A minibinder for the MOSC domain of Aedes aegypti molybdenum cofactor sulfurase 1

A tryptophan on a strand near the C-terminus marked this site on the MOSC domain of Aedes aegypti molybdenum cofactor sulfurase 1. The site also took in nonpolar strands, several loops and an acidic helix. All structures and binding outcomes here were predicted by computation, and none was measured.

Target sequence: LRLLKQSDEEVRTFQQSKQEIALANQAQFLLINQASVRWLADKVPDWDELHEEPTLESLVDRFRGNLIVETPKSMEECDWKRVTIGYLEFAVDGPCSRCQMICIDQGTGVKATEPLRTIGREFKGKMRFGIYLSHVNPLRDGSEQWLYCNSVVEGL

Starting binder, 64 residues: RKYRLKIRFYDDGGDAKVEGANMVIKEVYDDDGKDDRRYLEIYAVWKDEDGNEKVKRIFRRRLQ

Predicted starting complex, target first:
């Protein structure tokens, strides 16, 4: 958070960052694609040397998504506008902003510059990875709509 | 293309990762005698290692 007497551009950047925090606090689900995490891991220099347990699972865990998929091609989720899971539909609210928290080894607490630096490099300085979803089906009084593990996922 | 969903959540008060949960989305009516409010709530539902059903609210948003 950068609250300094600054130019108009710096004020807009601060306001944009505040909006991104608010979206994260209101988002229902964060979807992470394992194929995209694998793609990212392949681009991080010396990933295997920088982390105690450099497994795909450990890197996926750093993003703390609650909906995990694996598509045949990496980064497909970046183009999705809607997602269907089972009989439920979800709108894509936008990308998830990432900060240095994803650079902390969850087992040791050691802080690094990766994977955040690589995300910034690959996405033109935008520190975003993962997509937020909101359920769009109408709810009726007393109804419950269930999201099951192993449900079929389709991005549109 | 059809892909299979895994569901996880992380207990922010602890370090436990819960895998294999299901989730339920529902509208909840909260009439506490002062305001008629409706909420969209999402719950994670899973079984612990002893087979006991566990439920945790992971999201709540006022619908008005």
């Amino acid at each position: 958070l950068r609250l300094l007497k600054q130019s108009d551009e710096e004020v807009r950047t601060f306001q944009q960052s505040k909006q991104e925090i608010a979206l994260a606090n209101q988002a229902q689900f964060l979807l992470i694609n394992q194929a995209s995490v694998r793609w990212l891991a392949d681009k991080v220099p010396d990933w295997d040397e920088l982390h105690e347990e450099p497994t795909l699972e450990s890197l996926v865990d750093r993003f703390r998504g609650n909906l995990i998929v694996e598509t045949p091609k990496s980064m497909e989720e970046c183009d999705w506008k809607r997602v269907t899971i089972g009989y439920l539909e979800f709108a894509v609210d936008g990308p998830c902003s990432r900060c240095q928290m994803i650079c902390i080894d969850q087992g040791t607490g050691v802080k690094a510059t990766e994977p955040l630096r690589t995300i910034g490099r690959e996405f033109k300085g935008k520190m975003r990875f993962g997509i937020y979803l909101s359920h769009v089906n109408p709810l009726r009084d007393g109804s419950e709509q269930w999201l099951y593990c192993n449900s079929v996922v389709e991005g549109l | 293309r059809k892909y299979r969903l895994k569901i996880r959540f992380y207990d922010d008060g602890g370090d436990a990762k819960v895998e294999g949960a299901n989730m339920v989305i529902k509208e909840v009516y909260d009439d506490d005698g002062k305001d008629d409010r409706r909420y969209l709530e999402i719950y994670a539902v899973w079984k612990d290692e002893d087979g006991n059903e566990k439920v945790k609210r992971i999201f709540r948003r006022r619908l008005q």

The binder's N-terminal loop and first strand made backbone hydrogen bonds with target Asn150, Ser151, Val153, Asn66 and Ile68. Its third strand paired with target Gln145 and Leu147, on either side of that tryptophan, Trp146. Each design was made from the best one so far, called the parent.

The first design carried L5V, K6E and Y10W, and was predicted to bind better than the start. In the binder's loop, Val5 kept leucine's contacts with target Leu67, Ile85 and Val153, trading Leu147 for Val69 and Ser151. Glu6 kept only its backbone bond to target Ile68. Trp10 lay against target Asp61 and Arg64 without tyrosine's hydrogen bond. A closer nonpolar fit may have helped, though no mutation was tested alone. This became the parent.

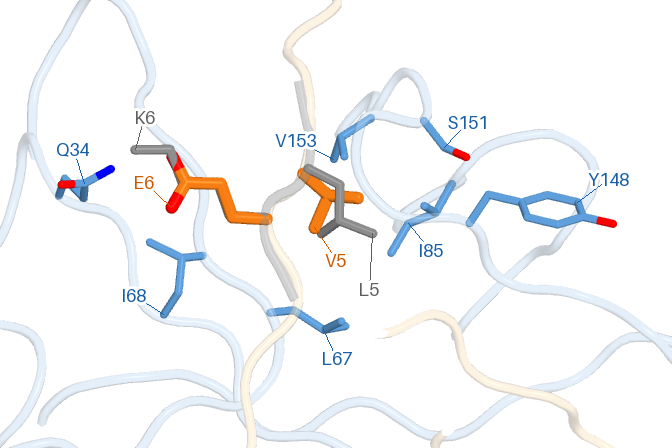
L5V and K6E near target Leu67, Ile68 and Ile85, with old side chains gray, new ones orange and target residues blue. In every panel, a dashed line is a polar contact in that particular model; a bond that most other predictions lack is treated as absent in the text.

I7L, E27I and F59Y produced looser predicted binding than the parent and were dropped. Leu7 touched target Leu147, Tyr148 and Cys149, as isoleucine had. Binder position 27 moved from target Leu139 to His135 and Gln145, and Tyr59 lost target Ala27. Binder Asn22 also left target Trp146, Tyr148 and Cys149, suggesting that the third strand had slid unfavorably.

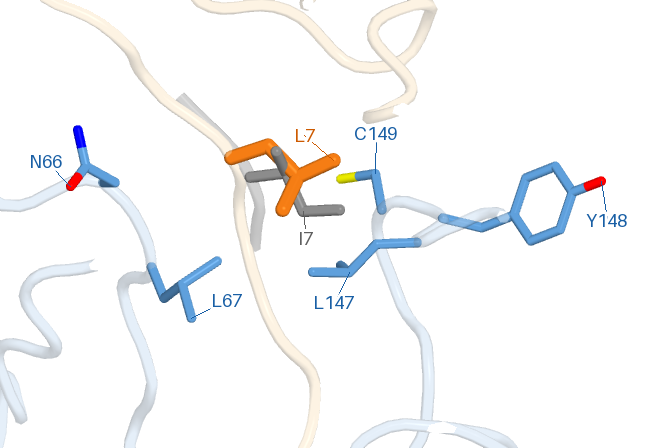
I7L beside target Leu147, Tyr148 and Cys149.

Modeled next were E6W, N22D and V45N, which appeared to leave binding about the same, so the parent stayed. Trp6 reached target Cys149 and Asn150 to no evident benefit. Asp22 and Asn45 preserved their predecessors' contacts, including those with target Trp146.

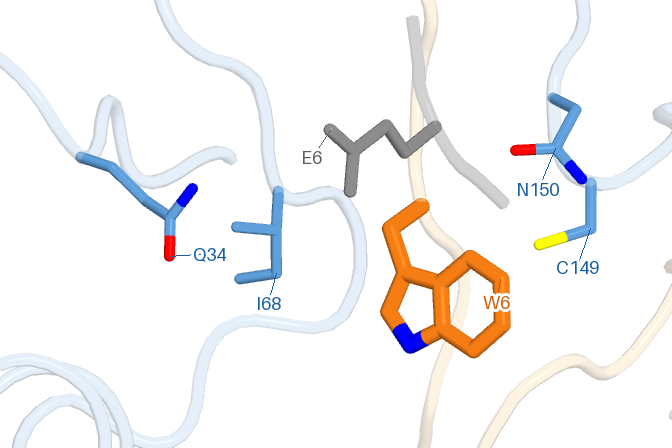
E6W near target Ile68, Cys149 and Asn150.

Judged against the parent, R1Y, Y3L and R4L greatly diminished predicted binding and were discarded. Binder positions 1 and 3 lost their polar bonds to target Glu76, while Leu4 took target Leu67 and Ile85 from binder Val5. The new leucine probably competed for that nonpolar pocket and pulled the loop out of register.

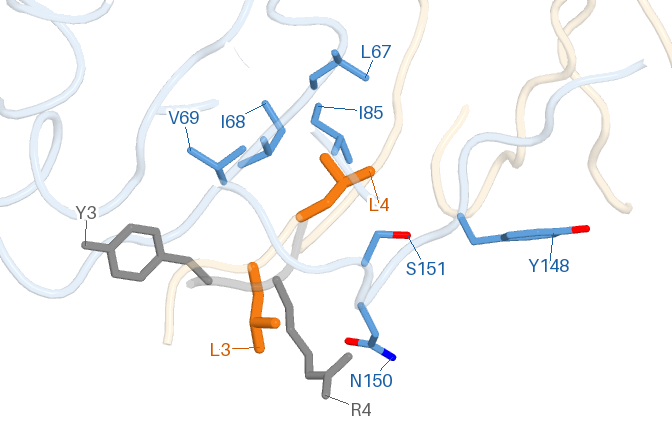
R4L and Y3L with target Leu67, Ile85 and Asn150.

Y3P, Y29V and F59Y made the binder superior in predicted binding, and this design became the parent. Pro3 gave up target Pro72 and Glu76 but kept Thr71 and the backbone bond to Val153, perhaps stiffening the loop usefully. Binder Lys2 gained a salt bridge with target Glu154. Val29 no longer touched target Asp141, and Tyr59 exchanged target Ala27 for Ala24. F59Y had also appeared in a weaker design, so its share was unclear.

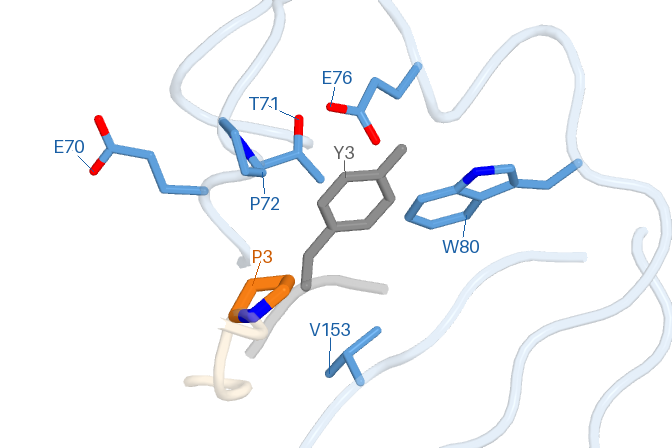
Y3P beside target Thr71, Pro72 and Val153.

Compared with the new parent, V5F, G13N and L40S produced far looser modeled binding and were not kept. Phe5 touched more of the pocket but lost the backbone bond to target Ser151, suggesting that the ring was too bulky. Ser40 replaced packing against target Leu139 with a hydrogen bond to Gln28. Binder position 13 made no lasting contact either way.

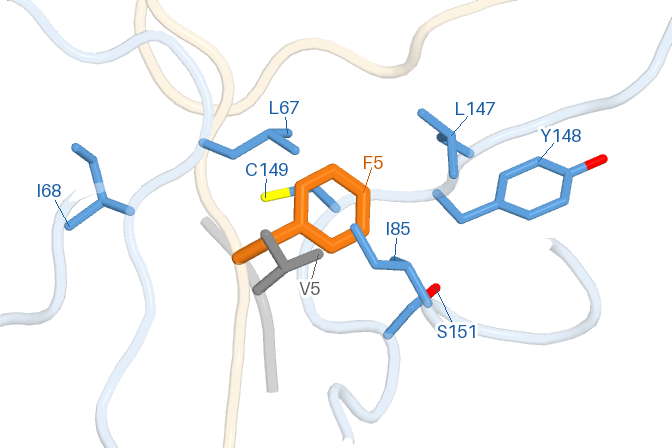
V5F among target Leu67, Ile85, Leu147 and Ser151.

A design with E6R, W10Y and E27V left predicted binding essentially unaffected, and the parent stood. Arg6 added bonds to target Gln34 and Glu57, Tyr10 hydrogen-bonded to target Asp61, and Val27 removed a negative charge near target Asp141. Losses elsewhere, including binder Lys26's salt bridge with target Glu144, may have offset these gains.

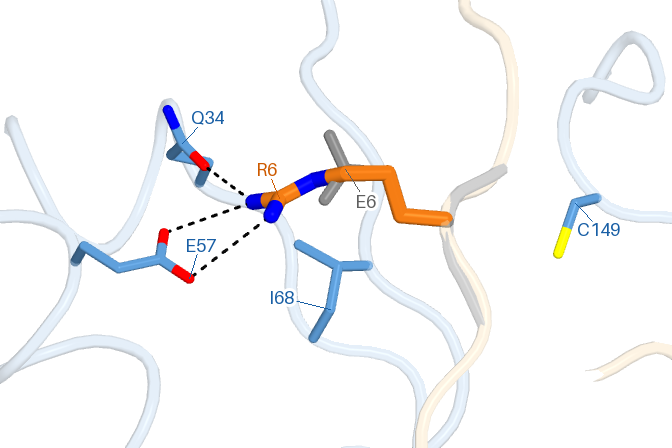
E6R with target Gln34, Glu57 and Ile68.

R4E, I42M and Y59Q conferred diminished predicted binding and were set aside. Glu4 lost arginine's hydrogen bond to the backbone of target Asn150 and its contact with Val152. Met42 kept target Phe29 but lost Gln28, and Gln59 traded ring packing for a hydrogen bond to that glutamine's backbone. Thinner packing in either region could explain the decline.

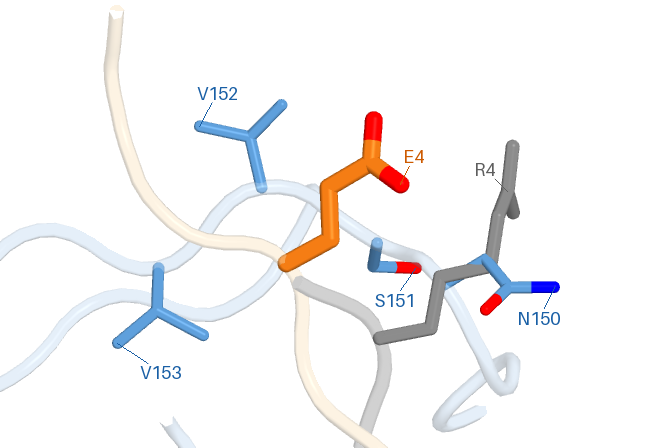
R4E beside target Asn150, Ser151 and Val152.

K2I, E6N and V24S put predicted binding on par with the parent, which was retained. Ile2 still touched target Val152 but could not form the salt bridge with Glu154. Ser24 added a hydrogen bond to target Glu144, possibly in compensation. Asn6 kept the backbone bond to target Ile68.

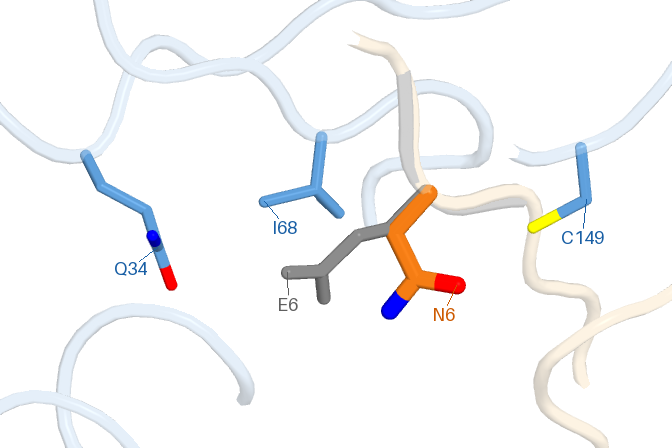
E6N near target Gln34, Ile68 and Cys149.

V5N, I7L and M23Y gave looser computed binding and were dropped. Asn5 added hydrogen bonds to the target backbone but left target Leu67 and Val69, and burying an amide in this greasy pocket was probably costly. Leu7 picked up target Leu67, while Tyr23 lost side-chain contact with target Leu147.

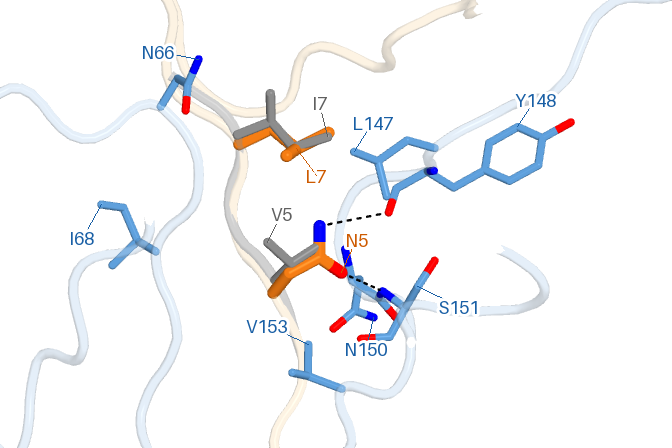
V5N and I7L with target Leu147, Tyr148, Asn150 and Ser151.

When W10Y, M23F and I58A were modeled, binding appeared about unchanged, and the parent remained. Tyr10 again hydrogen-bonded to target Asp61. Phe23 kept target Phe29 and Leu147 and added Asn66 and Leu67, so a nonpolar ring seemed to fit there. Binder position 58 had no persistent target contact before or after.

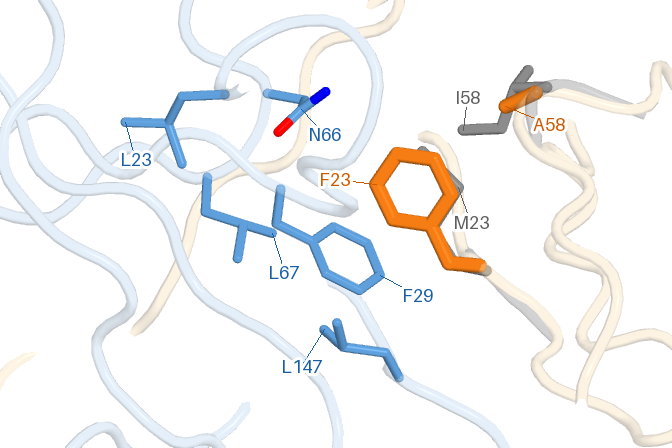
M23F and I58A, with target Phe29, Leu67 and Leu147.

Against the parent, R4L, F9D and I58V sharply diminished predicted binding and were rejected. Leu4 abandoned target Asn150, Ser151 and Val152 for a backbone bond to Glu70, and binder Pro3 and Val5 lost contacts too, suggesting a displaced loop. Neither Asp9 nor Val58 held the target, but replacing Phe9, which had only grazed target Asn66, with a charge may have unsettled the binder's fold.

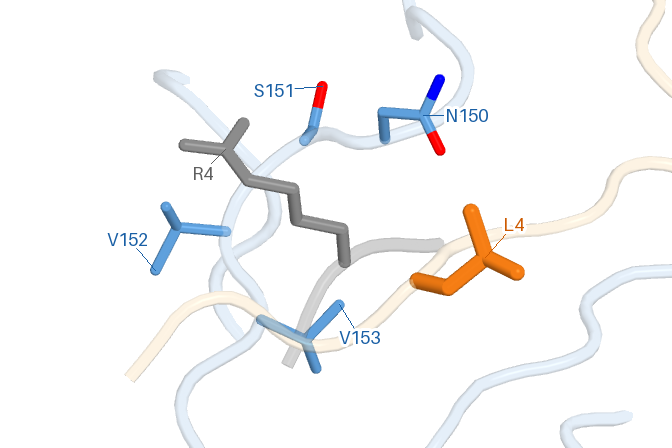
R4L with target Asn150, Ser151 and Val152.

E6V, F9Y and I25N made predicted binding inferior and were not carried forward. Val6 kept the backbone bond to target Ile68, and Tyr9 made no stable contact. Asn25 stayed against target His135 and added a hydrogen bond to Gln145, so these contacts did not explain the loss. Elsewhere, binder Lys26 lost its salt bridge and Leu40 left target Leu139, but both had also happened in a neutral design.

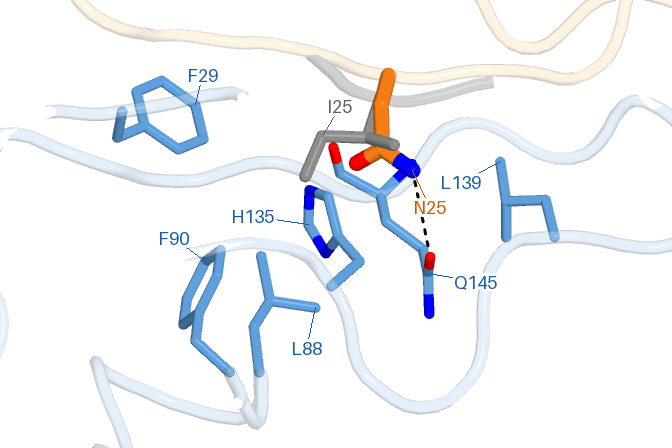
I25N near target Phe29, His135 and Gln145.

K2R, M23V and K26S produced roughly equivalent predicted binding, leaving the parent in place. Arg2 preserved the salt bridge with target Glu154, and the smaller Val23 still reached target Phe29 and Leu147. Ser26 gave up the salt bridge with target Glu144, which therefore seemed dispensable.

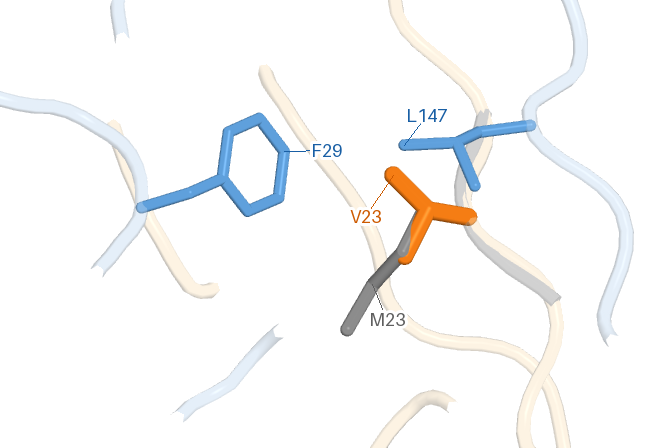
M23V beside target Phe29 and Leu147.

I7L, W10E and M23V appeared to impair binding in the model and were discarded. Leu7 left target Leu147, Tyr148 and Cys149 for Phe29. Glu10 replaced tryptophan's broad packing with a salt bridge to target Arg64, which lost its bond to binder Gly14. Val23 kept its contacts and had been tolerated before, making the other two mutations likelier causes.

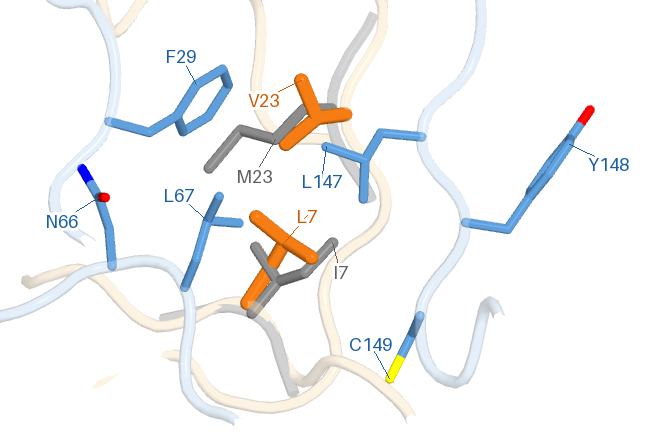
M23V and I7L with target Phe29, Leu147 and Tyr148.

A21W, I25Y and I42S conferred much weaker predicted binding, and the parent was kept. Where alanine had only brushed target Cys149, Trp21 reached Phe29 and Leu147. Tyr25 left target His135 and Gln145 for the loop from Pro138 to Arg140, and Ser42 lost target Phe29 while hydrogen-bonding to Gln28. The whole binder shifted, perhaps to accommodate the two large rings.

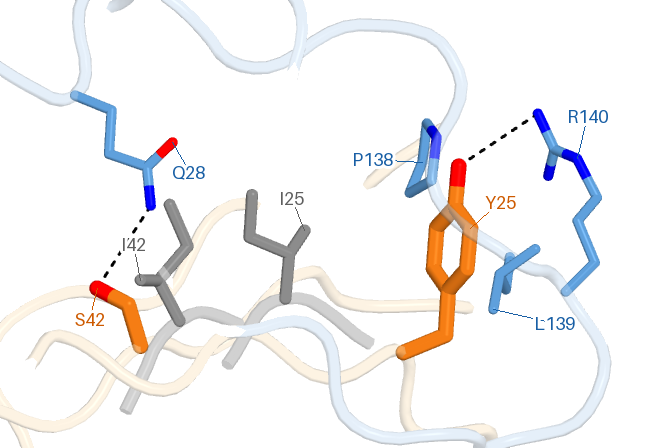
I25Y and I42S with target Gln28, Leu139 and Arg140, the old binder overlaid on the new pose.

The best design overall was the fifth, carrying Y3P, L5V, K6E, Y10W, Y29V and F59Y. It was predicted to bind far better than the start, with a confidently modeled interface.

Final binder: RKPRVEIRFWDDGGDAKVEGANMVIKEVVDDDGKDDRRYLEIYAVWKDEDGNEKVKRIYRRRLQ

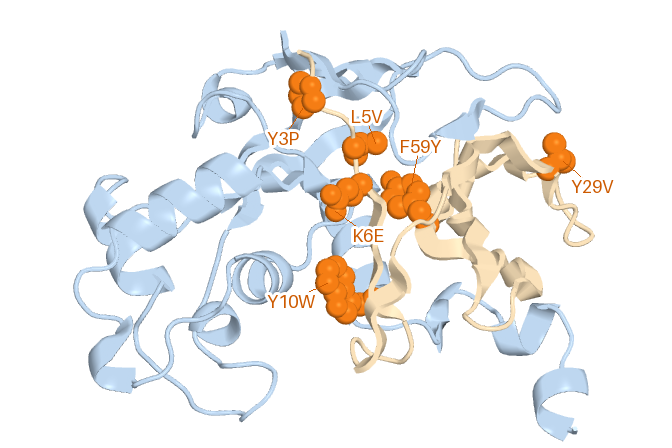
The final complex, with the target pale blue, the binder pale orange and side chains that differ from the start as orange spheres.

The predictions favored a binder that kept its backbone pairing along the N-terminal loop and the first and third strands. Because mutations came in groups, preferences at single positions remained inferences. The binder's loop did best with Pro3, Arg4 along target Asn150 to Val152, and a compact, nonpolar Val5 against target Leu67, Val69 and Ile85. On its strands, the models favored Ile7 against target Leu147 to Cys149, an aromatic residue at position 10 beside target Arg64, Ile25 against target His135, and Ile42 against target Gln28 and Phe29. Binder positions 2 and 6 accepted varied side chains, and position 23 accepted methionine, valine or phenylalanine.

The predictions disfavored designs with leucine or glutamate at binder position 4, a bulky or polar residue at 5, leucine at 7, an acid at 9 or 10, or replacements for Ile25 and Ile42. Extra hydrogen bonds and salt bridges did not reliably improve predicted binding, particularly where they came at the expense of nonpolar packing.